Mutating an antibody Fv against an Actinoallomurus carrier domain-containing protein

The target, a carrier domain-containing protein from Actinoallomurus: MNPVYDLVSERLVSYFGVPADLVRPEATMEDLEIDSLVLAEIAVILEDECGFRVEDAVAGATADMTLGEIAARLDRERLRAQSGKPAESDESGEWRAEPAEHAS

The starting antibody, with its heavy and light variable domains: VH: QVQLQQSGAELMKPGASVKISCKATGYTFTSSDMAWVKQRPGHGLEWIGEIFPGKGLVNYNEKFKGKATFTADTSSNTAYMQLSSLTSEDSAVYYCARDDRKTYSLDYWGQGTTLTVSS VL: DIQMTQTTSSLSASLGDRVTISCRASQDIYNGANWYQQKPDGTVKLLIYYSSKLFSGVPSRFSGSGSGTDYSLTISNLEQEDIATYFCQQDAQPTGTFGGGTKLEIK

Predicted complex (target, then binder):
């Protein structure tokens, strides 16, 4: 399992009371009774504890997604946050935009 | 429906720079990353990096740092990749592709831009 | 970087056959395997994401499976339009490494 899977699994058991026997990578959000509110609460907990933003990873999550898939999404966002750098900005602090060569 | 339209083929001399464009339609440009991929015969596909136009964040494959530079114009929904100090090793087909947050995959690809670098 | 290995660089099969293309990761990728089809004209399309999920509009004769380090793409009832090169990709880490590709020909 990836490190985010282990963290999410532990919080599901300890904080949300999910039976440990049910926590496995194949379990769906529906199987674990995890809805968008619970998932948003997990995201806040992870952001506070790990210092990375998770809202993009949980956007569009569905009841048939597995815990393994959600954890993989969160880990990809963690890695993006660690390696991401600002693009160059213009004098006003906005993204530097190149003129479109052609409008369609 | 999502479409990515790339600029046309380029013929360049060693040492020059080139900028390839990728115009996006059919989705909210700032909600997804735009990835760039290099394909040379015999070398398969290489991920060059990505830009997230929504927050102006870039990630480069270490192999391409200093070679590739990404920018985006959110008013025209166009991503750009500039390649500098061109050599024959830069001759390839270059693709843009949308990195979608629903699939975490490159779900739609541009048609490719052929770059030929020759003396 | 995570390496993705497609040991079969090309294969031939007959129309109507079932074909399986394999891909192996150098480390666990947690089902973060994607499959792409590149047609001879260069057109690239996503087929399968997250190891086994069928992308919208892709024919159901395509399926994916695997876990850990071993993944595969299966094409049932092979059709003429399936002449293409097939690439796996890992999406567990930002460099998004691709396999070397498997060219499929119809004999």

The site centres on a helical stretch of the target, where basic R73, R76 and R80 lie among acidic E69 and E77. The heavy chain meets this stretch and the loop beyond it, around target K85 and A87. The light chain reaches target E69, R76, L79 and the N-terminus.

Antibody residues are marked heavy or light and numbered sequentially along each chain. Each design is made from, and compared with, the best so far, called the template. Every structure and binding outcome here is computed, and none is measured.

Design 1. Does heavy L57->N / heavy D99->E / light F55->H hurt binding? Prediction: no, binding is essentially unchanged. In CDR-H3, the longer heavy E99 keeps the aspartate's salt bridge to target R80 and also reaches R76 in a shifted pose. Heavy N57, like the leucine, only grazes the target loop from K85 to A87, and light position 55 makes no lasting contact either way. The starting antibody remains the template.

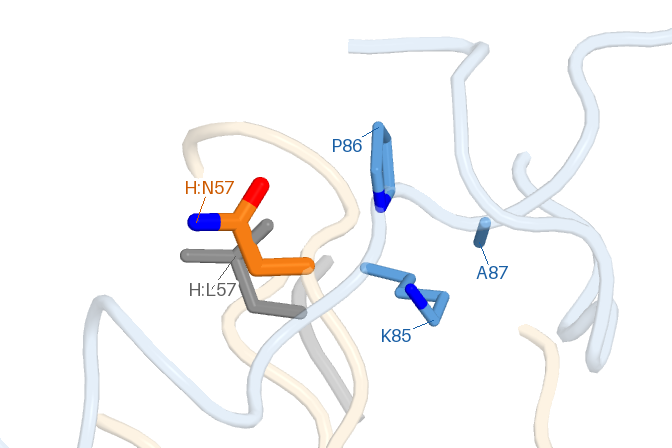
Heavy L57->N beside target K85, P86 and A87, with the old side chain gray, the new one orange and target residues blue. Dashes in these pictures mark polar contacts in a single prediction; the text counts only contacts that most of the models share.

Design 2. How does heavy R101->K / heavy Y104->I / light Y30->A compare with the template in affinity? Prediction: it falls short. In the template, heavy R101 forms salt bridges with target D56 and E77, heavy Y104 lies against target R73, R76 and E77, and light Y30 rests on target M1 and N2. The variant cannot be placed reliably, so its contacts are unknown, and no single mutation can take the blame.

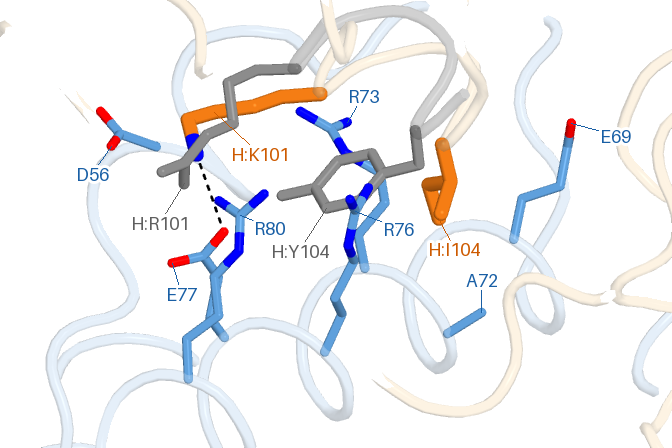
Heavy R101->K / heavy Y104->I with target residues including D56, R73, R76 and E77.

Design 3. Say we engineer heavy Y104->R alone into the binder. Gain, loss, or no real change? Prediction: a loss of binding. This CDR-H3 tyrosine hydrogen-bonds to target E77 while its ring lies against R73 and R76. The variant has no dependable pose, but a reasonable inference is that another positive charge sits poorly beside those target arginines.

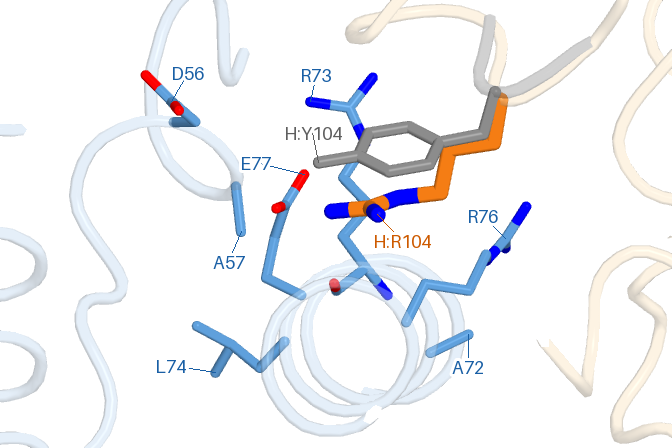
Heavy Y104->R laid onto the template's pose, near target R73, R76 and E77.

Design 4. Claim: heavy K55->N / heavy V58->T / light K53->R and the template bind about equally. True or false? Prediction: true, about equally. In CDR-H2, heavy T58 preserves the valine's backbone pairing with target K85 and its packing against A87, and adds a hydrogen bond to the K85 backbone. Heavy position 55 stays at the fringe, near target W95. Light R53, in CDR-L2, trades the lysine's salt bridge to target E69 for one to D64. None of these mutations is carried forward from this design.

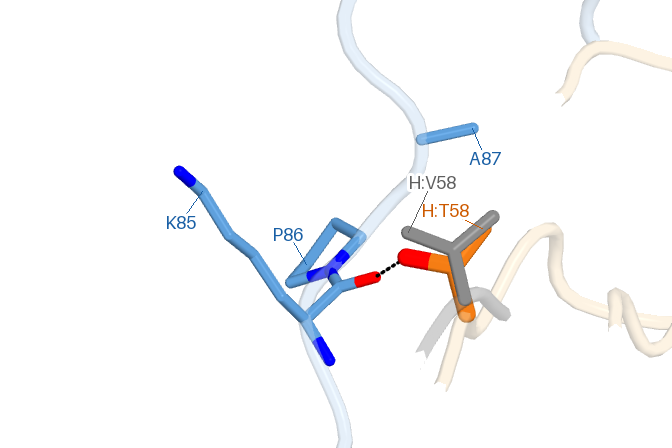
Heavy V58->T alongside target K85, P86 and A87.

Design 5. Would dropping light Y30->I from the panel mean missing a better binder? Prediction: no, drop it; binding declines. The CDR-L1 tyrosine covers target M1 and N2, whereas the isoleucine variant finds no trustworthy placement. Since this mutation stands alone, we can infer that a branched hydrophobic side chain is a poor substitute for the broad, flat ring.

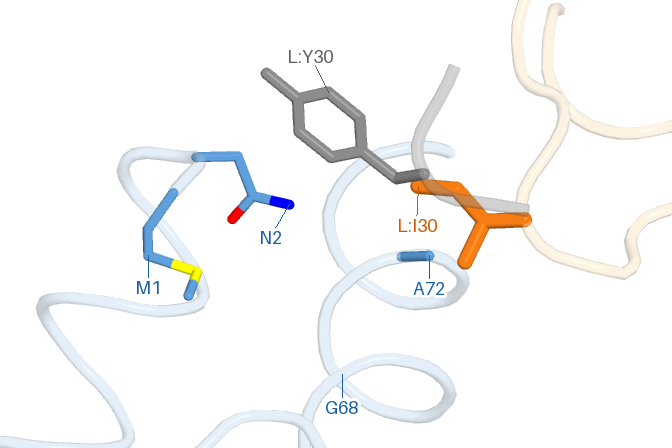
Light Y30->I with target M1, N2, G68 and A72.

Design 6. What effect does heavy K102->D have on affinity? Prediction: no discernible effect. Heavy K102 hydrogen-bonds to target R73 through its backbone, and the aspartate, despite its complementary charge, only brushes that arginine. As the pose shifts, light Y50 gains a bond to the target T66 backbone, and light K53 reaches target T62 and D64. Meanwhile heavy P53 and V58 lose their backbone bonds to target W95 and K85, and light D91 loses its salt bridge to target R76. These changes may offset one another.

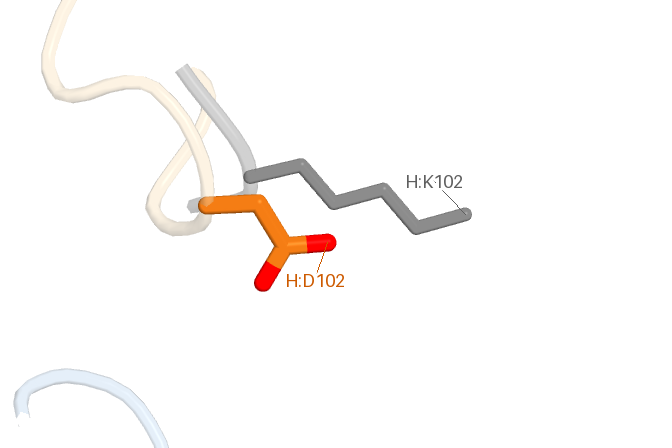
Heavy K102->D with the old binder laid onto the new pose and no target residue near enough to draw.

Design 7. Does heavy D33->N / heavy G56->L / light Y50->E hurt binding? Prediction: no, it stays much the same. Neutral heavy N33 gives up the CDR-H1 salt bridge to target R80, while light E50 exchanges the tyrosine's contacts with target E69 for a salt bridge to R73. Heavy L56 keeps the glycine's backbone bond to target A87 and leans on W95, although heavy P53 loses its bond to that tryptophan in the altered pose.

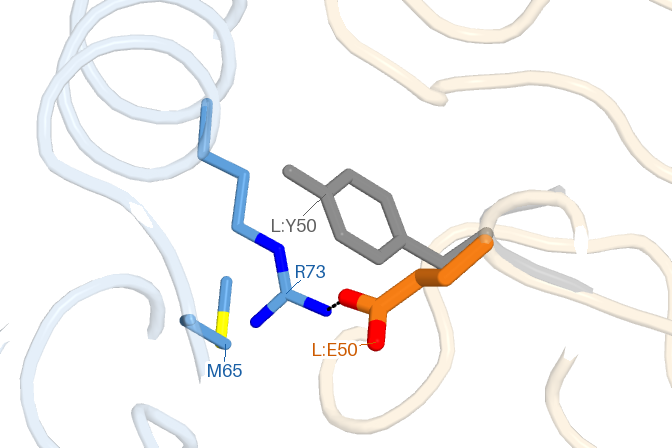
Light Y50->E near target M65 and R73, with the old binder laid onto the new pose.

Design 8. How does the affinity of heavy G56->L / heavy N59->S / light Q93->W compare with the template's? Prediction: it matches closely. This time heavy L56 loses the backbone bond to target A87. The shorter heavy S59 gives up the asparagine's hydrogen bonds to target S83 and G84, and light position 93 remains peripheral. The pose moves, breaking the light D91 salt bridge among other contacts, but light Y30, Y50 and K53 pick up target P25, T66 and D64 respectively, perhaps in compensation.

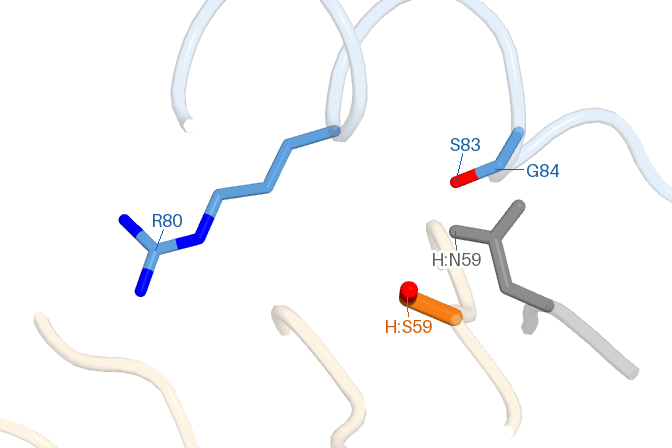
Heavy N59->S beside target R80, S83 and G84.

Design 9. Say we introduce heavy V58->E / heavy Y104->D / light Y50->Q. Gain, loss, or no real change? Prediction: no real change in binding. In a shifted pose, heavy D104 replaces the ring's packing with salt bridges to target R73 and R76, though it sits near acidic E77. Heavy E58 adds hydrogen bonds to the backbone of target A87 and E88. Light Q50 loses the tyrosine's hold on target E69, and light D91 its salt bridge to target R76. Set beside design 3, this suggests that heavy position 104 accepts negative charge more readily than positive, although the accompanying mutations cloud the comparison.

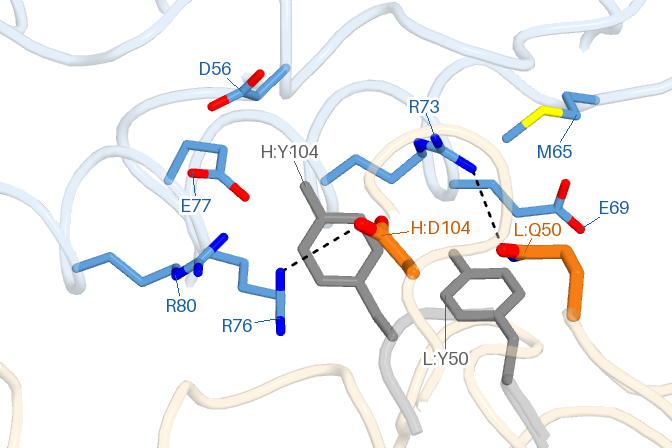
Heavy Y104->D / light Y50->Q with target residues including E69, R73, R76 and E77.

Design 10. Claim: light D28->Y / light Y30->R / light Y50->Q binds about as well as the template. True or false? Prediction: false; it binds far worse. In the template, light D28 has no stable contact, light Y30 covers the target's N-terminus, and light Y50 engages target E69. No reliable pose emerges for the variant. Because light Q50 is tolerated in design 9, losing the ring at light position 30 is a plausible cause, but it is not isolated here.

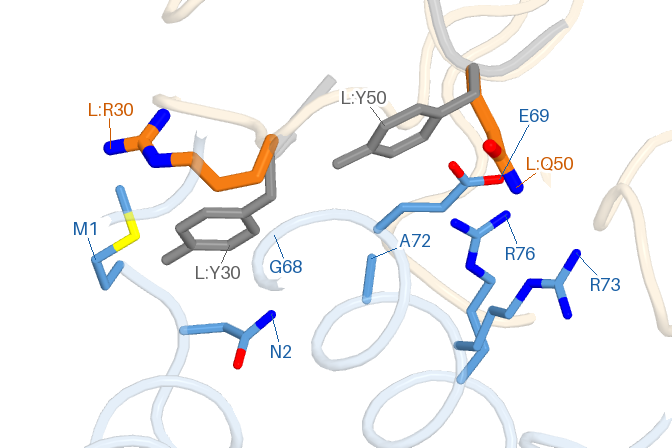
Light Y30->R / light Y50->Q laid onto the template's pose, near target M1, N2, E69 and R73.

Design 11. If we leave light D91->P off the panel, do we miss a better binder? Prediction: no, it binds about the same. Proline in CDR-L3 removes the aspartate's packing and salt bridge with target R76, yet the backbone hydrogen bond to that arginine survives. Elsewhere, light Y30 exchanges target M1 for P25, and heavy P53 loses its bond to target W95. The acid appears dispensable, and the template is still the starting antibody.

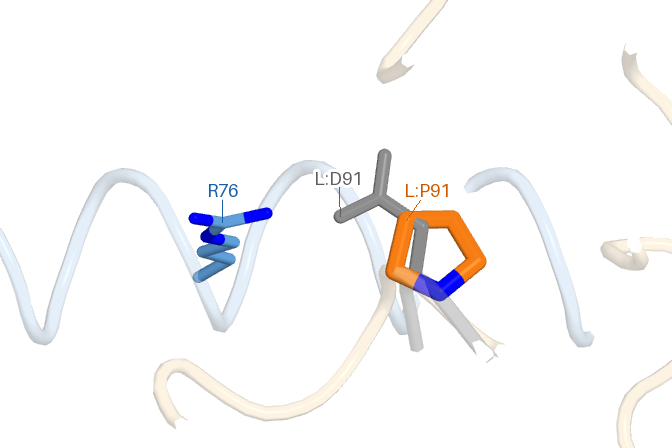
Light D91->P beside target R76, with the old binder laid onto the new pose.

Design 12. What does heavy K102->S / light Y30->F / light K53->R do to affinity? Prediction: affinity increases greatly, and this becomes the template. Where the lysine pairs only with target E69, light R53 bridges both D64 and E69 and hydrogen-bonds to the D64 backbone, as suits arginine's broad charged group. Light F30 keeps a ring against target M1, though no longer N2. Heavy S102 retains the backbone bond to target R73, and heavy R101 gains one too. Light R53 brings no overall gain alongside other mutations in design 4, so the credit belongs to the combination.

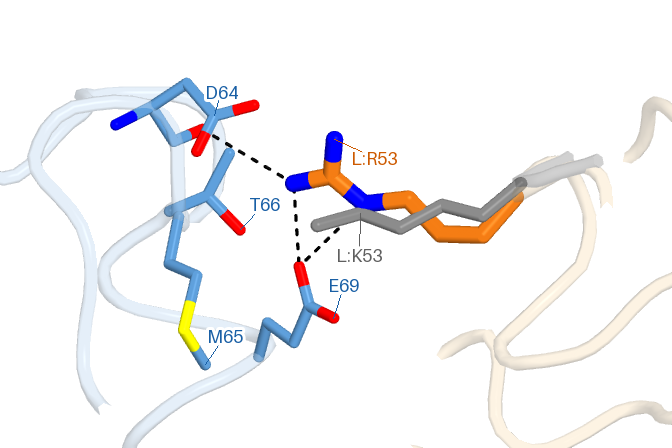
Light K53->R with target D64, M65, T66 and E69.

Design 13. Does heavy D33->S / heavy R101->T / light D91->T hurt binding? Prediction: no, binding is essentially unchanged, and the template stays. The mutations remove salt bridges to target R80, E77 and R76 respectively. However, heavy S33 hydrogen-bonds to target R80, and heavy T101 keeps the packing against target D56 and the backbone bond to R73 without placing a positive charge near R80. Heavy K55 now pairs with target D56 and E77, and heavy Y104 bonds to the target A57 backbone, which may make up the difference.

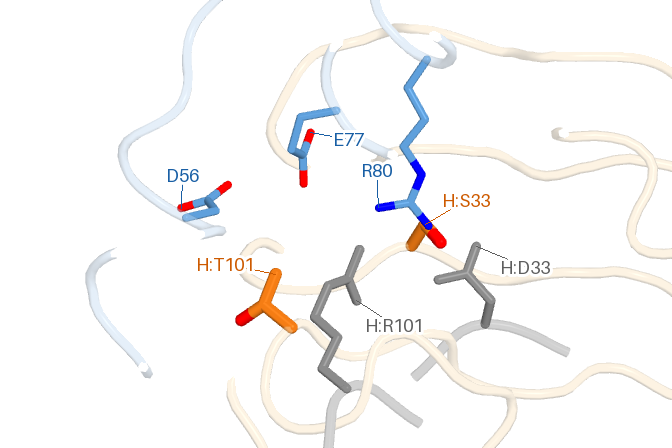
Heavy R101->T / heavy D33->S with target D56, E77 and R80.

Design 14. How does heavy D33->Y compare with the template in affinity? Prediction: it is a close match, and is not carried forward. The salt bridge to target R80 gives way to a ring lying against that arginine, and heavy K65 is no longer near the like charge of target K85. Together with designs 7 and 13, this suggests that heavy position 33 need not be acidic.

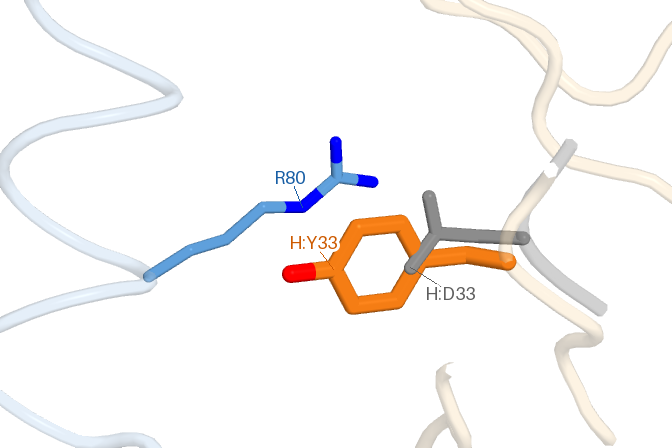
Heavy D33->Y beside target R80.

Design 15. Say we put heavy L57->R into the binder. Gain, loss, or no real change? Prediction: a gain in binding, making this the template. The leucine only skims target K85 and P86, whereas the longer arginine lies against target R80 and G84. Heavy N59 stops packing against target S83. The new packing may outweigh the repulsion between the arginines, although the contacts alone do not settle why.

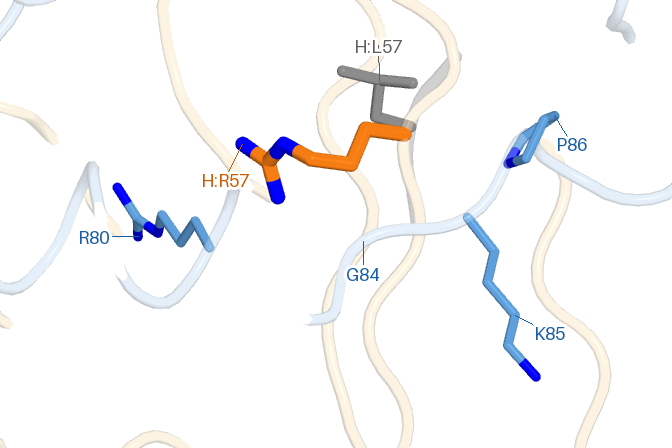
Heavy L57->R with target R80, G84, K85 and P86.

The best design overall carries heavy L57->R / heavy K102->S / light Y30->F / light K53->R. It is predicted to bind far better than the start, with moderate confidence in the modelled interface.

Its sequence: VH: QVQLQQSGAELMKPGASVKISCKATGYTFTSSDMAWVKQRPGHGLEWIGEIFPGKGRVNYNEKFKGKATFTADTSSNTAYMQLSSLTSEDSAVYYCARDDRSTYSLDYWGQGTTLTVSS VL: DIQMTQTTSSLSASLGDRVTISCRASQDIFNGANWYQQKPDGTVKLLIYYSSRLFSGVPSRFSGSGSGTDYSLTISNLEQEDIATYFCQQDAQPTGTFGGGTKLEIK

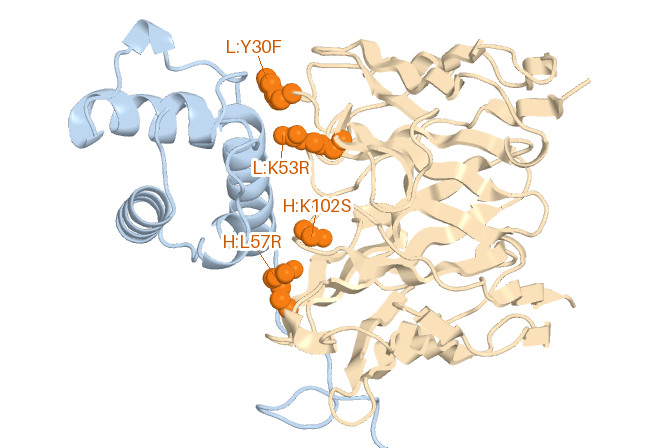
The whole final complex, with the target pale blue, the binder pale orange and side chains that differ from the start as orange spheres.

So what does this target want from a binder? The predictions favor an aromatic ring at light position 30 against target M1, and a long side chain, here arginine, at heavy position 57 against target R80 and G84. They favor light R53 between target D64 and E69 when it comes with light F30 and heavy S102. At the centre, heavy Y104 lies across target R73, R76 and E77, while heavy E50 and D99 offer acids to target R80, though neither is tried without its charge. Heavy G56 and V58 hold the target loop largely through backbone bonds and appear to tolerate other side chains.

The predictions argue against removing the ring at light position 30 or placing arginine at heavy position 104. They also give little reason to chase salt bridges for their own sake: those of heavy D33 and light D91 can go with little change in expected affinity.